Client: The target is a DUF2283 domain-containing protein from Pseudonocardiaceae: MRIELDPKADAAYISLTGDELEPGRQTLDIPTPPDVAGSVVMDWKDGKLVGLEVLGASELLPPDFLARATNPGER

The starting nanobody, numbered sequentially, is: QVQLVESGGGLVQAGGSLRLSCAVSGRTVSSLSMGWFRQAPGKEREFVAGIIADSDSTYVADSAKGRFTISRDNAKNSVYLQMDSLKPEDTALYYCAAGQYRMRAYLTRPEYYDYWGQGTQVTVSS

The two are predicted to dock like this:
């Protein structure tokens, strides 16, 4: 499992598979509580969950979790 | 080299409809994240609608939800913006844009798009 953070976009990606986003994904928003200023998005491929994208990462994710993140595409 | 050519703009009365087209050359349209942006005089360019590369997922700005629909036609290598229930506030120069990023976070942000069309004018009269 890898955690990437793009601080300029304030977006985090939690990869459950390889390093790159694969073609043929189905991207679906997850409902969030009404007062949350951000979004969580599921990526599916071939019936499997391959990743989670968090928009507004600095607001939605715990700081200790974000501290484990790397920059996108550094691998 | 990717090139984008918009068409379908024009003058329309409030409540009317227009369909904008963006013909893509140089790359398969499904391999690109595609966005429609608009800019009214004296305002900044704003996101209208977009579709994520290699995905069927589409997103529409709140100001256009329920009125505008983005679609992709792989056979014609094109994207479309169907604009219904037009208002004078929709008057703007509409741009088609293409980018290589495949995350939802980049779709609404013009700085993540590498290719831009010249724009097509939409004018909505009352």
């Amino acid at each position: 499992m890898r955690i990437e953070l793009d601080p300029k976009a304030d977006a985090a990606y939690i990869s459950l598979t390889g390093d790159e986003l694969e073609p043929g994904r189905q991207t679906l928003d997850i409902p969030t509580p009404p007062d949350v200023a951000g979004s969580v998005v599921m990526d599916w491929k071939d019936g499997k969950l391959v990743g989670l994208e968090v928009l507004g990462a600095s607001e939605l994710l715990p700081p200790d979790f974000l501290a484990r993140a790397t920059n996108p595409g550094e691998r | 080299q990717v090139q984008l050519v918009e068409s379908g703009g024009g003058l329309v009365q409030a409540g009317g409809s227009l369909r904008l087209s963006c013909a893509v050359s140089g790359r398969t349209v499904s391999s690109l994240s595609m966005g429609w942006f608009r800019q009214a005089p004296g305002k900044e360019r704003e996101f209208v609608a977009g579709i994520i590369a290699d995905s069927d997922s589409t997103y529409v700005a709140d100001s256009a939800k329920g009125r505008f629909t983005i679609s992709r036609d792989n056979a014609k290598n094109s994207v479309y913006l169907q604009m219904d229930s037009l208002k004078p506030e929709d008057t703007a120069l509409y741009y088609c844009a293409a980018g290589q990023y495949r995350m939802r976070a980049y779709l609404t942000r013009p700085e993540y798009y590498d290719y831009w069309g010249q724009g097509t004018q939409v004018t909505v009269s009352s």

Consultant: Every structure and binding outcome here is computed, not measured.

Client: What does R104→K + Y106→R + R109→I do in the binder's CDR3? R104 touches target V41, L55 and E53; Y106 hydrogen-bonds to target D6, and R109 to the backbone of target K8 and A9.

Consultant: This candidate is predicted to bind better and becomes the baseline. K104 and R106 form salt bridges with target D29 and D6 respectively, while I109 rests against target K8 and A9. Charge pairing probably helps, though no mutation is isolated.

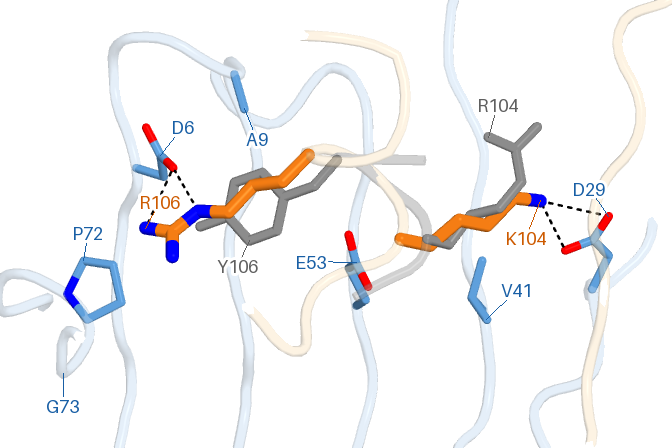
R104→K + Y106→R near target D6, D29 and E53, with old side chains gray, new ones orange and target residues blue. These views use one predicted model apiece and draw its polar contacts as dashes; the text follows the consensus of the predictions, so the two can differ.

Client: And S55→D + Y59→V + R102→Y + I109→T? In CDR2, S55 hydrogen-bonds to target T27 and Y59 grazes target T27, D29 and V41. R102 meets target L21, and I109 target K8 and A9.

Consultant: It is expected to be a much weaker binder. No reliable pose emerges, so contacts cannot explain why.

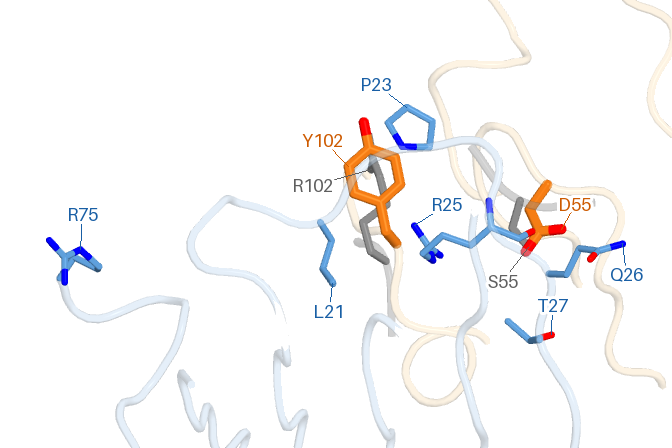
R102→Y + S55→D near target L21, R25 and T27.

Client: What about M103→F + K104→R? M103 lies against target A11, Y13 and E53, and K104 pairs with target D29.

Consultant: The candidate is predicted to bind far worse, with its placement uncertain. Keeping a hydrophobic residue and a positive one is not enough, so shape may matter.

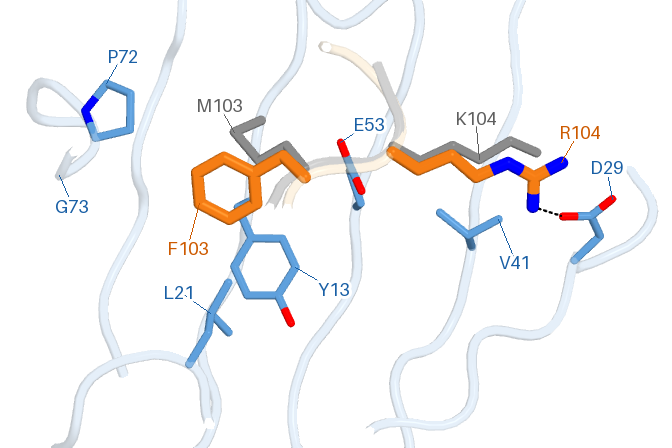
M103→F + K104→R near target Y13, D29 and E53.

Client: Consider D54→Q + R102→Q + M103→Y. D54 touches target P23, R102 sits near the like-charged target R25, and M103 covers target A11, Y13 and E53.

Consultant: A much weaker binder is expected, with no dependable pose. Any relief of charge repulsion is apparently outweighed.

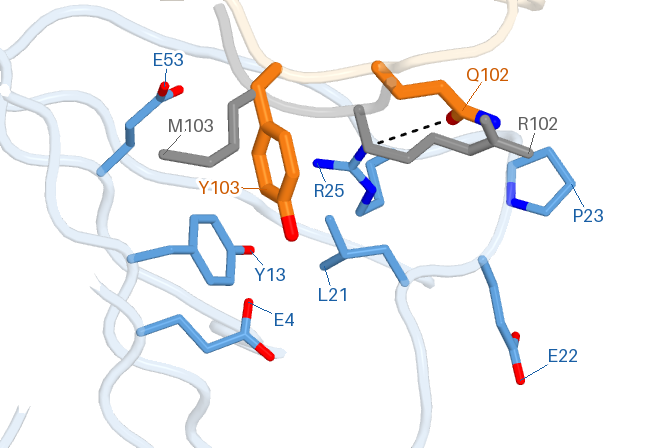
M103→Y + R102→Q near target Y13, L21 and R25.

Client: How does S57→N + Y101→F fare? S57 hydrogen-bonds to target T27's backbone, while Y101 has no consistent partner.

Consultant: It is predicted to bind much better and is the new baseline. N57 keeps that bond and adds one to target D29, while F101 only brushes target E74 and R75. The longer amide plausibly bridges both strand residues, though F101 may contribute.

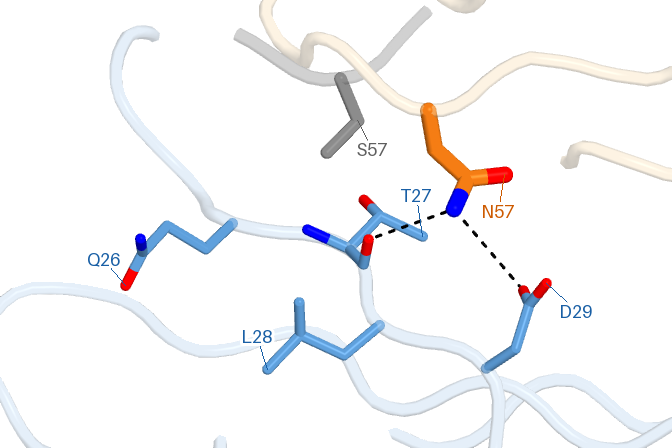
S57→N near target T27 and D29.

Client: What of I52→L + D54→S + A105→I? I52 skims target R25 and T27, and D54 shares a backbone bond with target R25. A105 bonds through its backbone to target E53 and touches target L55.

Consultant: This one is expected to be a far weaker binder and has no trustworthy pose. A branched residue might crowd position 105, but that is conjecture.

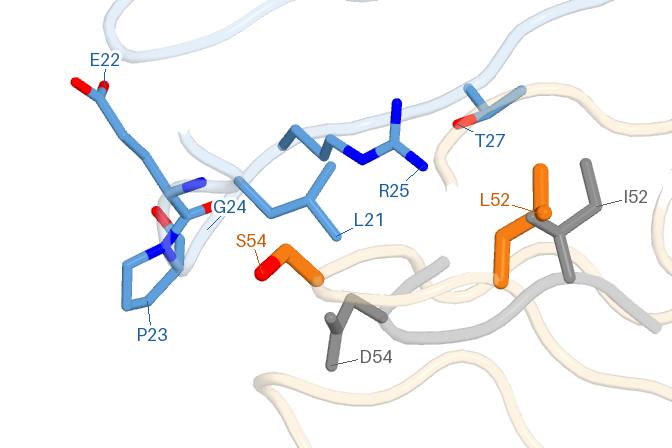
D54→S + I52→L near target P23, R25 and T27.

Client: And D54→N + S55→L + Y59→G + A105→R? The old residues meet target P23 and R25, T27, L55, and E53 and L55, respectively.

Consultant: It is predicted to bind much worse. The model cannot place it reliably, leaving the cause open.

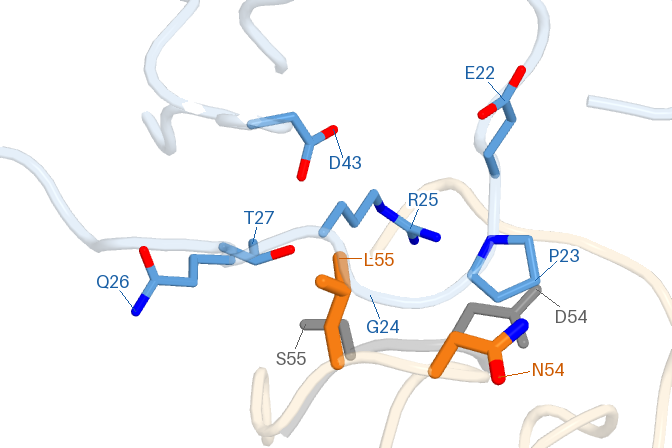
D54→N + S55→L, laid onto the baseline's pose, near target P23, R25 and T27.

Client: Take N57→L + K104→I + R106→T. N57 and K104 both engage target D29, and R106 pairs with target D6.

Consultant: Expect a far weaker binder, without a settled pose. The replacements cannot form salt bridges, and leucine cannot copy the amide's hydrogen bonds, which probably leaves those aspartates poorly served.

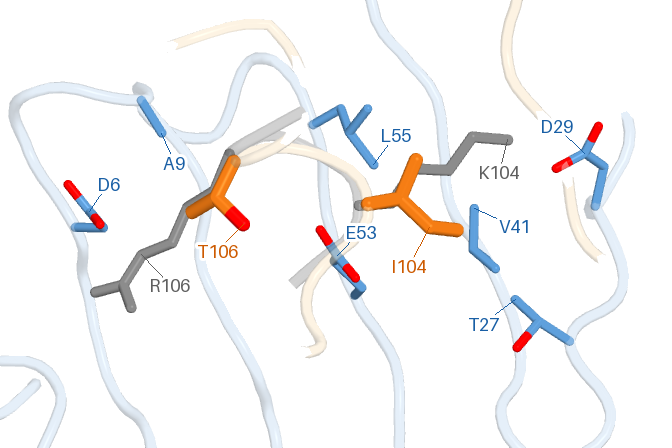
K104→I + R106→T near target D6, D29 and E53.

Client: What happens with I52→L + K104→R + Y112→F? I52 lightly contacts target R25 and T27, K104 pairs with target D29, and Y112 hydrogen-bonds to target D6.

Consultant: The candidate is predicted to bind far worse. L52 touches target T27, but R104 makes no salt bridge, and N57 also loses target D29. F112 rests on target K8 and A9 without the hydroxyl for D6. These polar losses likely outweigh the packing.

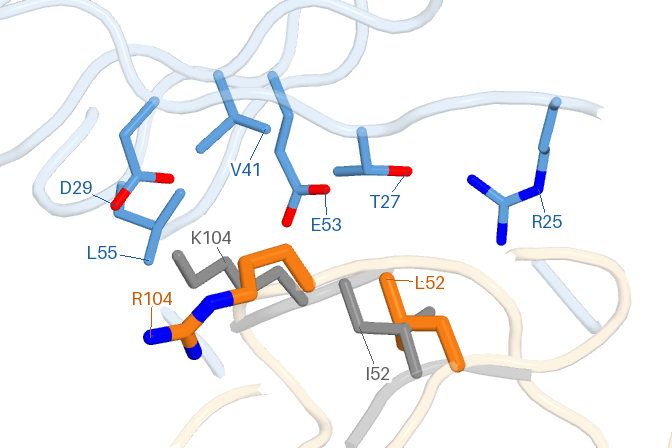
K104→R + I52→L near target T27, D29 and E53.

Client: And N57→S + R106→Y, restoring the starting residues? N57 bonds to target T27 and D29, and R106 to target D6 and the backbone of G73 and R75.

Consultant: It is expected to be a much weaker binder. S57 merely touches target T27, and Y106 offers target D6 a neutral hydrogen bond in place of a salt bridge. This supports N57 and R106 jointly, without separating them.

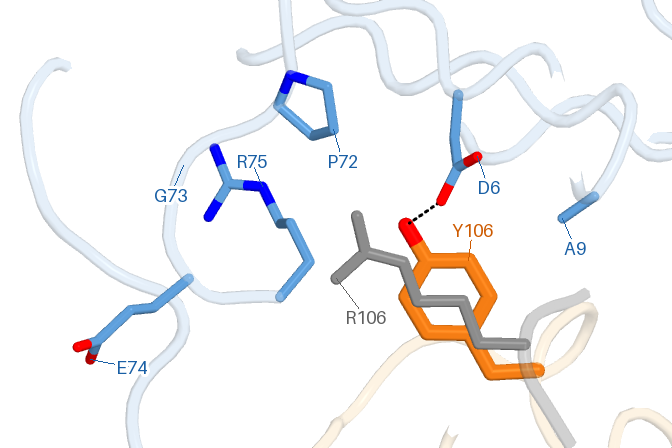
R106→Y near target D6, G73 and R75.

Client: How about D54→Y + Y59→P + A105→T + Y112→K? D54 meets target P23 and R25, Y59 and A105 lie by target L55, and Y112 contacts target D6 and K8.

Consultant: Binding is predicted to be far worse, and no clear pose appears. Proline could disturb the binder's own strand, but nothing singles it out.

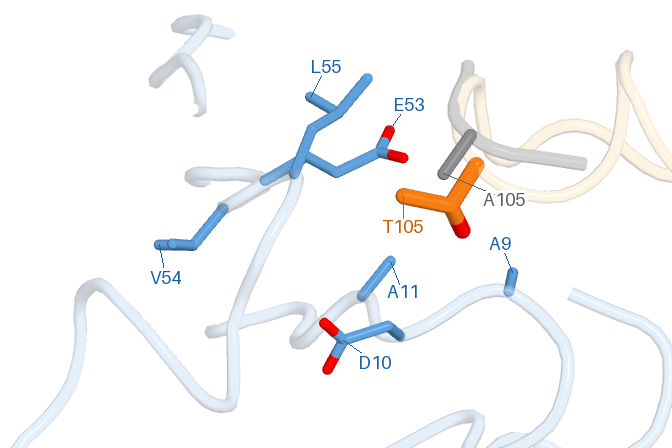
A105→T, laid onto the baseline's pose, near target E53 and L55.

Client: What about A53→Q + D54→L + R102→Y + Y112→K? A53, D54 and R102 all make backbone bonds with target R25, and Y112 bonds to target D6.

Consultant: This is expected to be a much weaker binder. Its position is unresolved, so there are no contacts to explain the drop.

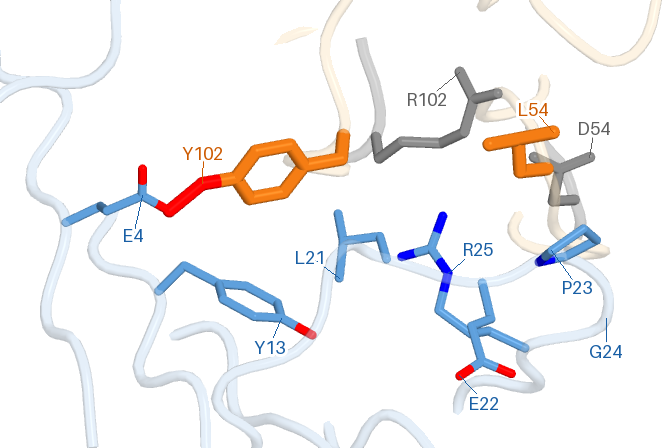
R102→Y + D54→L near target L21, P23 and R25.

Client: Consider S55→G + Y59→F + Q100→N + R102→L. S55 bonds to target T27, Y59 and Q100 graze target L55 and E74 respectively, and R102 lies against target L21 and R25.

Consultant: It is predicted to bind better and takes over as the baseline. L102 nestles against target L21, E22, P23 and R75, keeping the backbone bonds to R25 and R75. F59 presses on target L55, N100's backbone bonds to target R75, and G55 has no lasting contact. Leucine plausibly fits this patch while removing repulsion from R25, but the credit is shared.

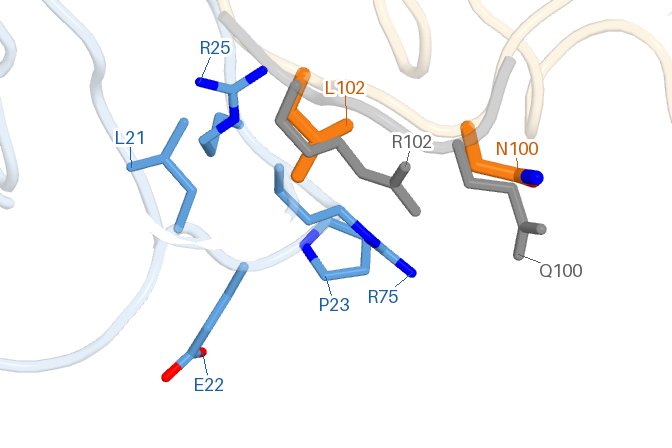
R102→L + Q100→N near target L21, P23, R25 and R75.

Client: And F101→Q + M103→K? F101 just reaches target R75, and M103 lies against target A11, E53 and R75.

Consultant: A far weaker binder is expected, with no credible pose. Even with target E53 nearby, a charge may be unwelcome in methionine's place.

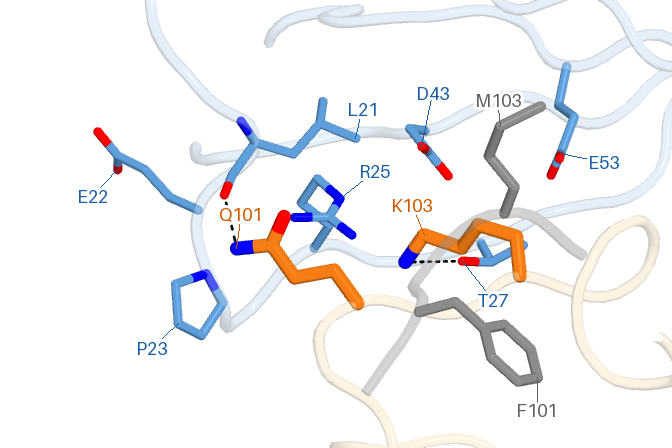
M103→K + F101→Q near target L21, R25 and E53.

Client: What does N100→Y + L102→H + R106→G + I109→Q do? The old residues contact target R75, L21 to P23, D6, and K8 and A9, respectively.

Consultant: It is predicted to bind much worse and cannot be placed with confidence. Giving up the salt bridge and hydrophobic side chains together is a likely cause.

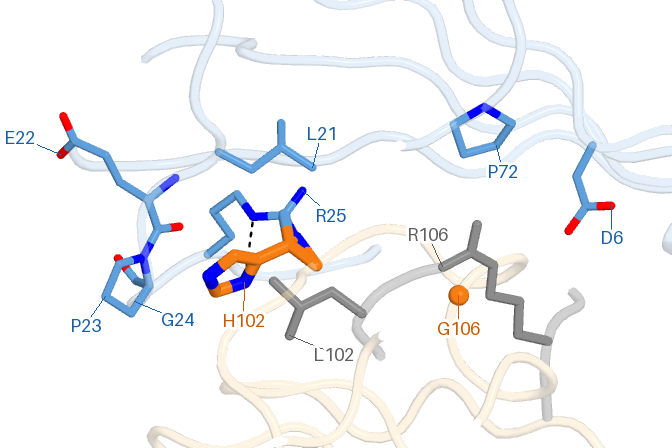
L102→H + R106→G near target D6, L21 and P23.

Client: How does N57→S + N100→W + L102→P + M103→F compare? N57 bonds to target T27 and D29, and the others all make backbone bonds with target R75.

Consultant: It is expected to be a far weaker binder. S57 loses target D29, W100 finds no steady partner, P102 keeps only target L21, and F103 touches target Y13, L21 and E53. The backbone bonds from these positions to R75 vanish, perhaps partly because proline has no backbone NH.

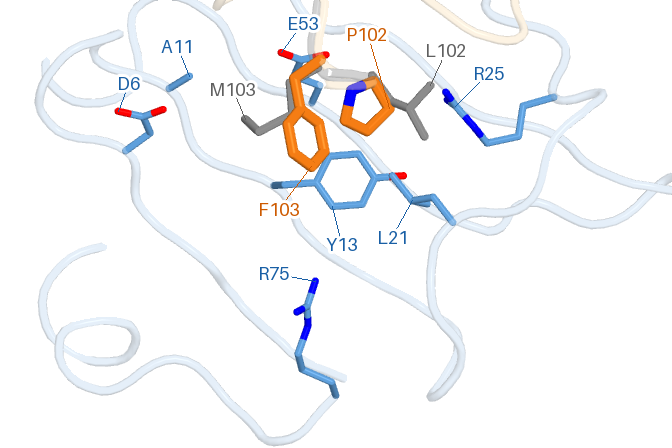
M103→F + L102→P near target Y13, L21 and R75.

Client: And L102→D + M103→R + K104→H + I109→F? L102 covers target L21 to P23, M103 meets target A11, K104 pairs with target D29, and I109 touches target K8 and A9.

Consultant: The candidate is predicted to bind far worse, in a different pose. D102 and R103 form salt bridges with target R25 and E4 respectively, H104 bonds to target E53, and F109 shifts to target D6, P7 and P72. The new charge pairs apparently cannot replace the lost packing and D29 bridge.

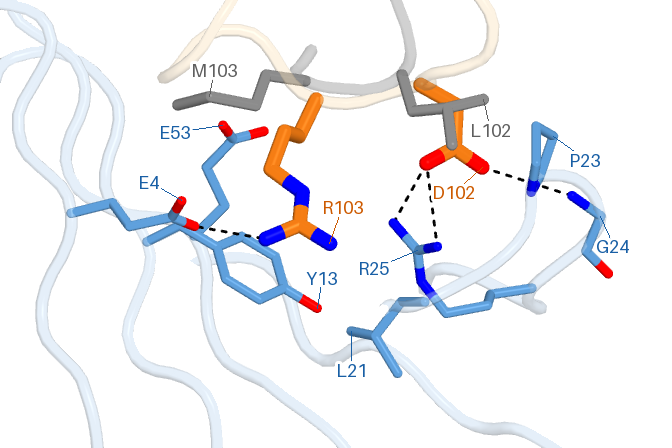
M103→R + L102→D near target E4, L21 and R25.

Client: Which design comes out best?

Consultant: The one carrying S55→G + S57→N + Y59→F + Q100→N + Y101→F + R102→L + R104→K + Y106→R + R109→I, predicted to bind far better than the start, with a confidently modelled interface: QVQLVESGGGLVQAGGSLRLSCAVSGRTVSSLSMGWFRQAPGKEREFVAGIIADGDNTFVADSAKGRFTISRDNAKNSVYLQMDSLKPEDTALYYCAAGNFLMKARLTIPEYYDYWGQGTQVTVSS

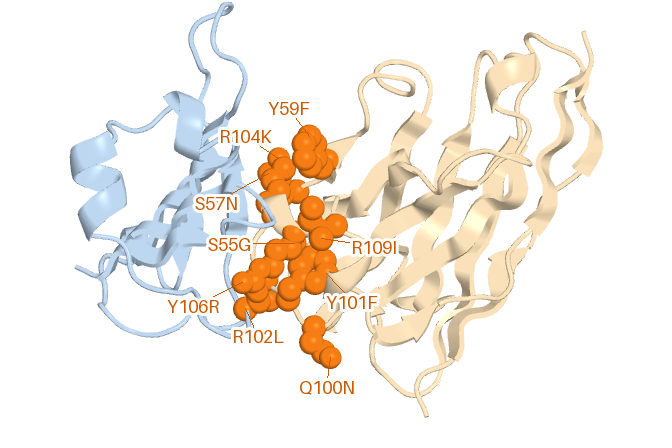
The whole final complex, target pale blue and binder pale orange, with side chains that differ from the start as orange spheres.

Client: What does this target want from a binder?

Consultant: The predictions favor well-placed partners for its aspartates: binder K104 and N57 for target D29, and binder R106 and Y112 for target D6. They favor hydrophobic side chains at binder L102 against target L21 and P23, M103 against A11, F59 and a small A105 against L55, and I109 against K8 and A9. CDR3 backbone bonds to target R25, E53 and R75 complete the interface.

They disfavor arginine at binder 104, aromatic or charged residues at 103, proline at 102, larger residues at 105, and replacing D54 beside target P23 and G24. Since mutations always come in groups, each single-position preference remains an inference.